Biochemist: The target is an excisionase family DNA-binding protein from Streptosporangiales, or possibly one domain of it.

Its sequence is: MKLTVEGLKDLPPTVDLMTAARVLGIGRTKAYELARAGEFPVHVVRIGNLYRVSTADLMKLVRAE

The starting binder, a nanobody numbered sequentially along its chain, is: QVQLVESGGGLVQAGGSLRLSCAASGRTLRPLGMAWFRQAPGKEREFVAAVVVDGKTNYADSVKGRFTISRDNAKNTVFLQMNSLKPEDTAVYYCAASLRYLLGSSESDYDYWGQGTQVTVSS

What is the site like?

Structural biologist: It is largely hydrophobic, with the target's V5, V23, L24, L61 and V62 on helices and its G25, I26, P41, R63 and A64 in loops. All structures and outcomes here are predictions, untested by experiment.

Biochemist: What does L29R in the binder's CDR1 do?

Structural biologist: It is predicted to be beneficial, and this design becomes the current lead. Leucine only grazes the target. Arginine hydrogen-bonds to the backbone of target L3 and V23 and rests against both, plus T4 and V62, probably anchoring the loop. The binder's framework N76 also gains a hydrogen bond to the backbone of target A64.

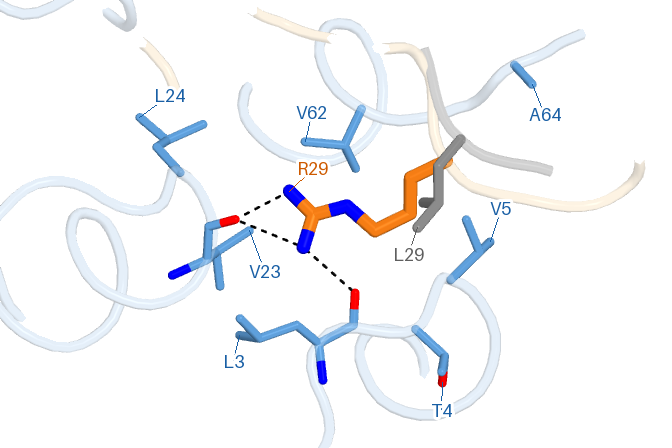
L29R near target L3, V23 and V62, with the old side chain gray, the new one orange and target residues blue. Each close-up shows one of several predicted models, with close polar atoms joined by dashes; the text counts only contacts that most of the models share.

Biochemist: And D54W in CDR2?

Structural biologist: Predicted affinity is far lower. Aspartate sits against target P41, whereas the tryptophan design cannot be placed reliably. The large ring may not fit there.

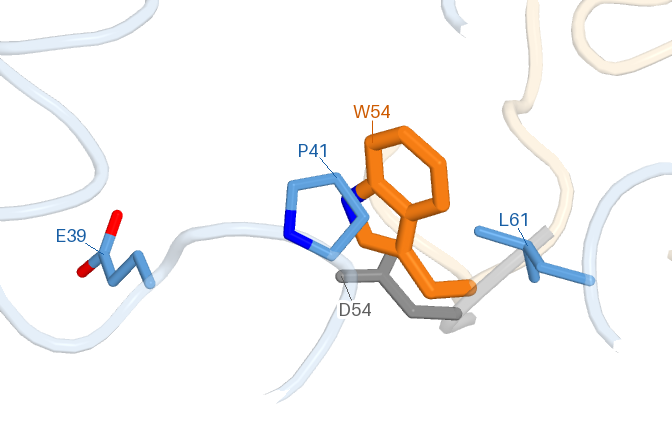
D54W beside target E39, P41 and L61.

Biochemist: What about R30N, V53Y and R100Y together?

Structural biologist: They are predicted to be very damaging. In the current lead, R30 hydrogen-bonds along the target backbone from K60 to R63, V53 touches target L61, and R100 touches target G25. No dependable complex emerges afterward, and the blame cannot be divided.

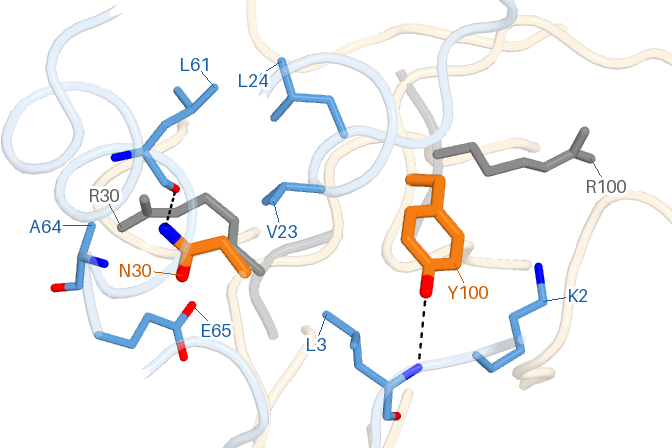
R30N and R100Y, with target V23, L24, L61 and A64.

Biochemist: How do R27S, R100K and Y101W fare?

Structural biologist: This design outperforms in silico and becomes the current lead, retaining R29. In CDR3, W101 keeps tyrosine's backbone hydrogen bond with target L24 and its contacts with I26 and P41, while adding packing against L24 and L34. K100 still touches target G25, and S27 brushes target A64 where R27 has no stable contact. Binder T28 picks up target V5, while R29 stops packing against target V23. The larger ring plausibly covers the hydrophobic patch better, but no substitution is isolated.

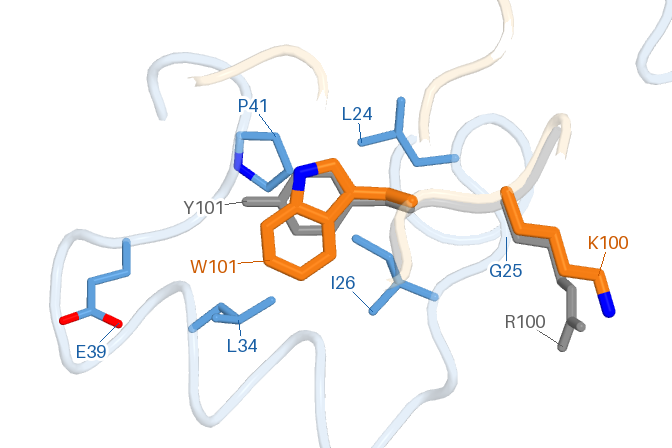
Y101W and R100K, with target L24, G25, I26, L34 and P41.

Biochemist: What happens with R29V, K100L and W101T?

Structural biologist: The design is much less likely to bind, by the model, and has no trustworthy placement. Valine cannot make arginine's side-chain hydrogen bonds, and threonine lacks tryptophan's broad surface, so either loss could contribute.

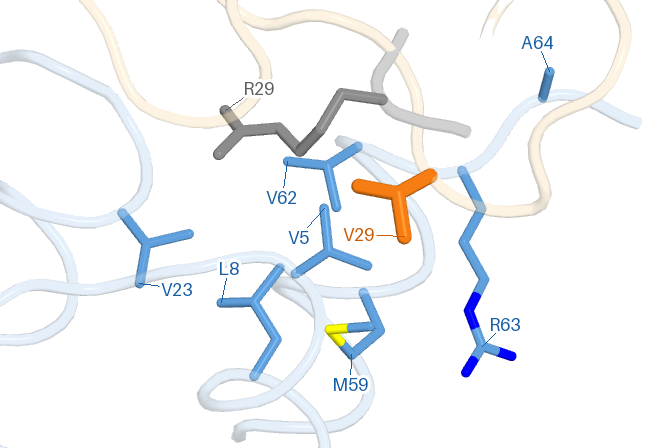
R29V among target V5, V23 and V62.

Biochemist: And T28W, R29F and W101L?

Structural biologist: They underperform badly in silico, leaving the binding geometry unresolved. Possible causes include crowding where T28 meets target V5, loss of R29's hydrogen bonds, and thinner coverage of the patch beneath W101.

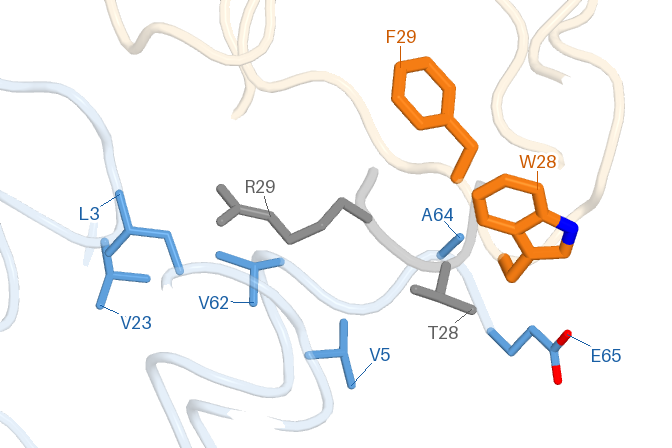
T28W and R29F overlaid on the earlier design's pose, near target L3, V5, V23 and A64.

Biochemist: What does R30N do alone?

Structural biologist: It is predicted to be strongly deleterious. Asparagine preserves hydrogen bonds to the backbone of target L61, V62 and R63 but loses the one to K60, and binder N76 loses its bond to target A64. Arginine's reach and charge may better suit the exposed carbonyls at this helix end.

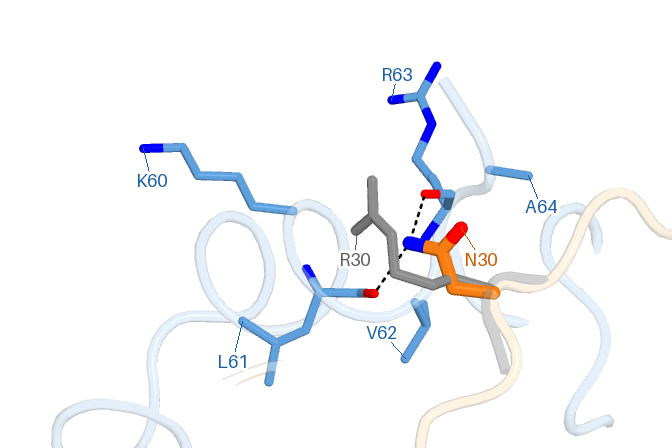
R30N alongside target K60 through A64.

Biochemist: What about K100T?

Structural biologist: Predicted affinity is lower. Both residues lie against target G25, so the contacts do not explain the drop.

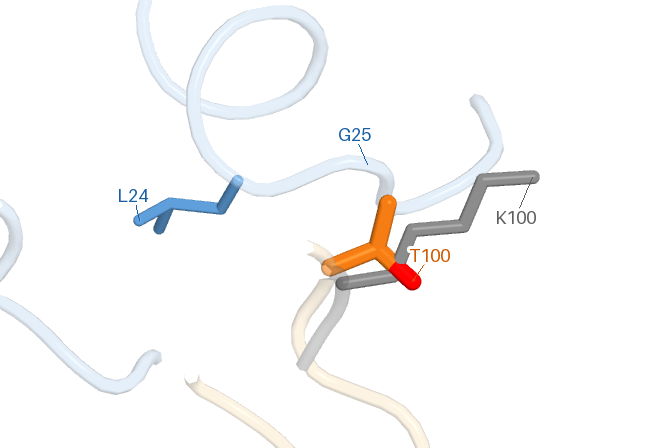
K100T next to target L24 and G25.

Biochemist: How about R29P, L32V and V53L?

Structural biologist: The combination is predicted to be highly damaging, with no reliable docking. Proline removes arginine's hydrogen-bonding groups and restricts the loop, while valine may fall short of target L24 and V62, which L32 touches. The effect of V53L, beside target L61, cannot be separated.

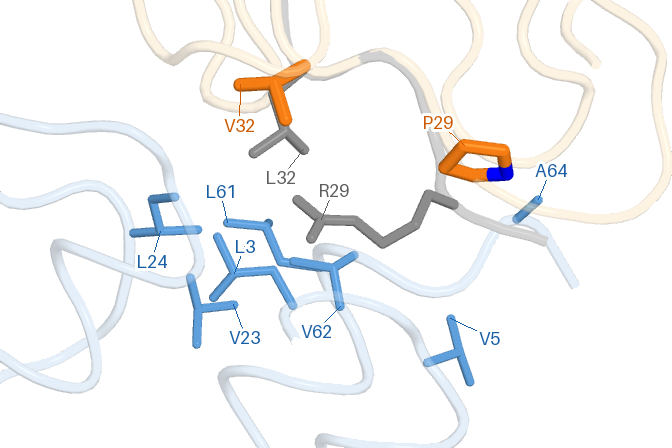
R29P and L32V superimposed on the earlier design's pose, with target L3, V23, L24 and V62.

Biochemist: And S27H, R29P and D54E?

Structural biologist: By the model, binding is far less likely. P29 touches target V5 but lacks the hydrogen bonds to L3 and V23. Binder T28 loses its target contacts, and R30 trades its bond to target R63 for a close approach of like charges, suggesting a disturbed CDR1. H27 makes no lasting contact, E54 still meets target P41, and binder K56 gains a salt bridge with target E39.

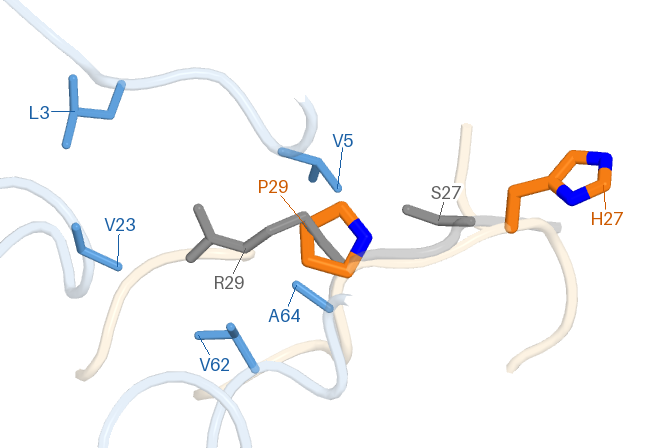
R29P and S27H near target L3, V5, V23 and A64.

Biochemist: What comes of T28Y, R30G and L32Q?

Structural biologist: Predicted affinity is much lower, and the model finds no convincing arrangement. Glycine deletes R30's side chain, and glutamine puts a polar group where L32 meets hydrophobic target L24 and V62. Either could hurt, as could tyrosine's bulk.

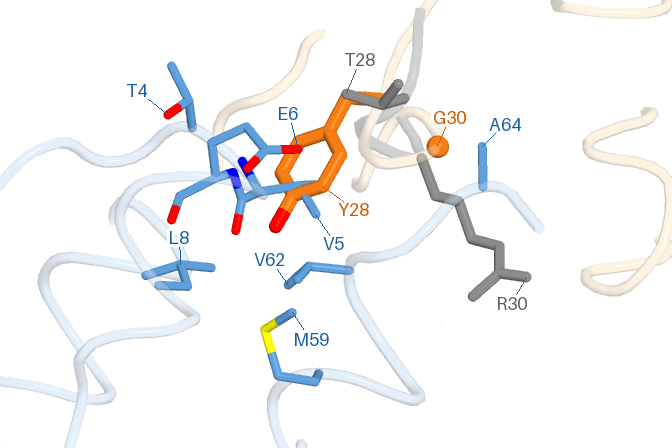
R30G and T28Y laid over the earlier design's pose, with target V5, V62 and A64.

Biochemist: What about T28I, V53M and D54H?

Structural biologist: The design greatly underperforms in silico, though its contacts hardly show why. I28 and M53 keep their predecessors' partners, and H54 hydrogen-bonds to the backbone of target P41 instead of packing there. Binder K56 exchanges its backbone bond and packing with target E39 for a salt bridge.

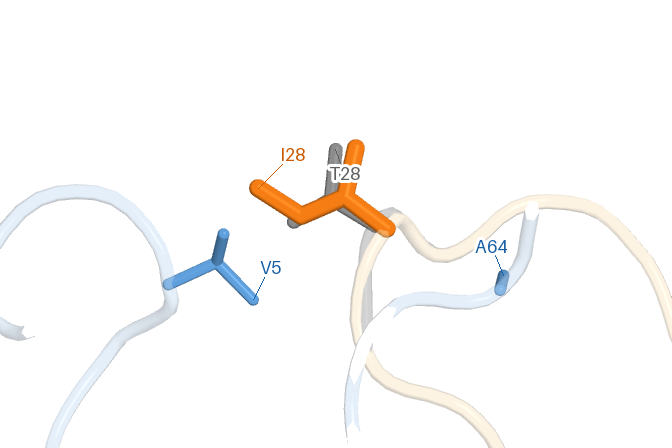
T28I with target V5 and A64.

Biochemist: And L32Y by itself?

Structural biologist: It is predicted to be severely deleterious, and the complex becomes uncertain. Leucine nestles against target L24 and V62, in a space that is probably too tight for tyrosine.

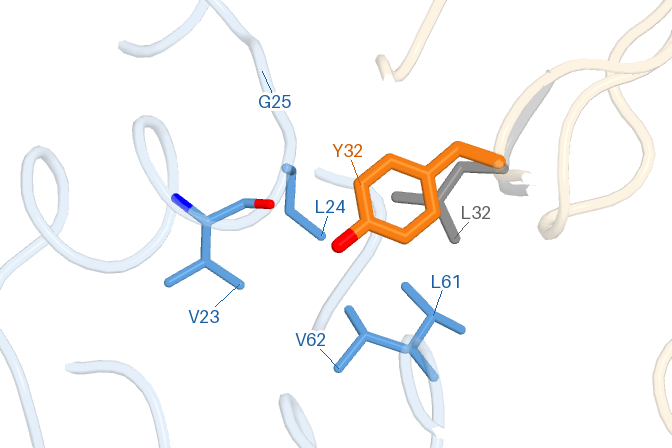
L32Y overlaid on the earlier design's pose, near target L24, L61 and V62.

Biochemist: How do R29L, D54F and W101I do?

Structural biologist: They leave predicted affinity far lower. L29 touches target V62 without arginine's hydrogen bonds, and I101 keeps tryptophan's contacts except target L34. F54 still meets target P41, but binder K56 lets go of target E39 and T28 of target V5. These losses may add up.

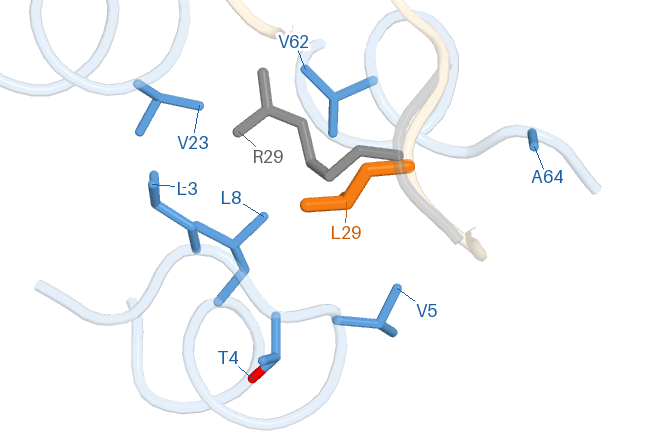
R29L among target L3, V5, V23 and V62.

Biochemist: What about S27E, T28F and R30Q?

Structural biologist: This design is much less likely to bind, by the model. Q30 lacks arginine's hydrogen bonds to target K60 and R63, F28 loses the backbone bond with target A64, and E27 finds no regular partner. Binder L32 also slips off target V62, so CDR1 seems less well seated.

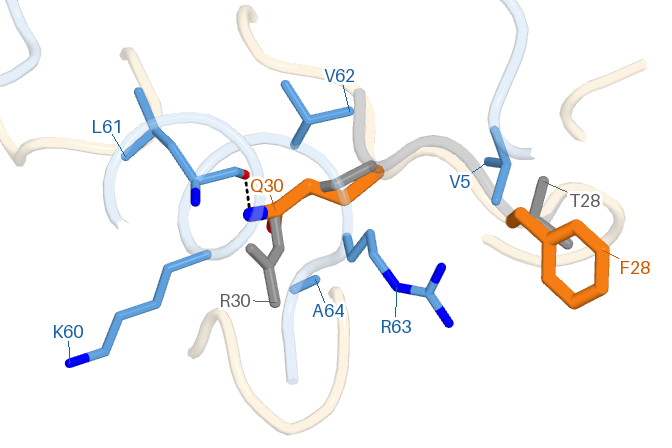
R30Q and T28F, with target V5 and K60 through A64.

Biochemist: And R30K, L32F and D54S?

Structural biologist: Together they are predicted to be very damaging, with no well-defined complex. Lysine keeps the charge but may not reproduce arginine's spread of hydrogen bonds, and phenylalanine may crowd target L24 and V62. Serine's contribution near target P41 is unknown.

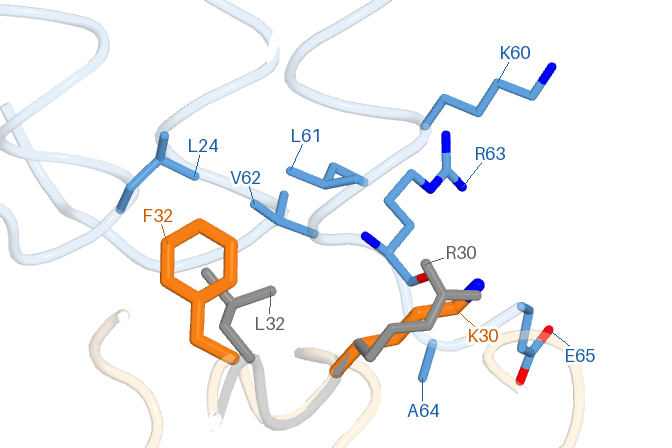
R30K and L32F superimposed on the earlier design's pose, with target L24, K60 and V62.

Biochemist: What does L99Y in CDR3 do?

Structural biologist: It underperforms by a wide margin in silico. Both residues only skim target L24, yet binder T28, R29 and D54 lose packing against target V5, V62 and P41, respectively. The effect may be indirect, through loop shape.

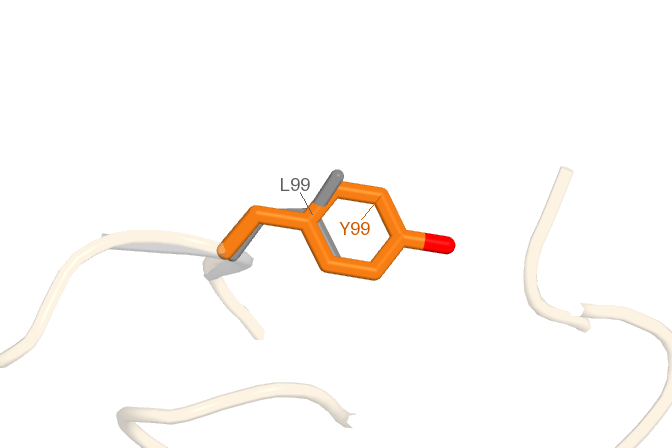
L99Y, with no target residue near enough to draw.

Biochemist: Which design is best overall?

Structural biologist: The one carrying R27S, L29R, R100K and Y101W. Its modelled interface is confident, and its predicted affinity is far higher than the starting design's.

Its sequence is: QVQLVESGGGLVQAGGSLRLSCAASGSTRRPLGMAWFRQAPGKEREFVAAVVVDGKTNYADSVKGRFTISRDNAKNTVFLQMNSLKPEDTAVYYCAASLKWLLGSSESDYDYWGQGTQVTVSS

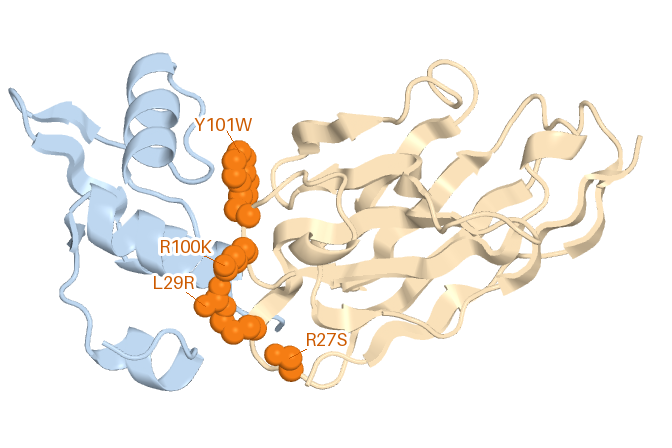
The whole final complex, with the target pale blue, the binder pale orange and side chains that differ from the start as orange spheres.

Biochemist: So what does this target want from a binder?

Structural biologist: The predictions favor hydrogen bonds to its exposed backbone, combined with closely fitted hydrophobic packing. In CDR1, that means arginine at 29 for target L3 and V23, arginine at 30 for target K60 through R63, and leucine at 32 against target L24 and V62. In CDR3, they favor lysine over threonine at 100, and tryptophan at 101 across target L24, I26, L34 and P41, although that residue is never varied alone. Binder T28, V53, D54, K56 and N76 supply supporting contacts.

They argue against shortening either arginine, or placing tyrosine at 32 or 99 or tryptophan at 54. Proline at 29 and aromatics at 28 also look unfavorable, though only combined substitutions speak to those.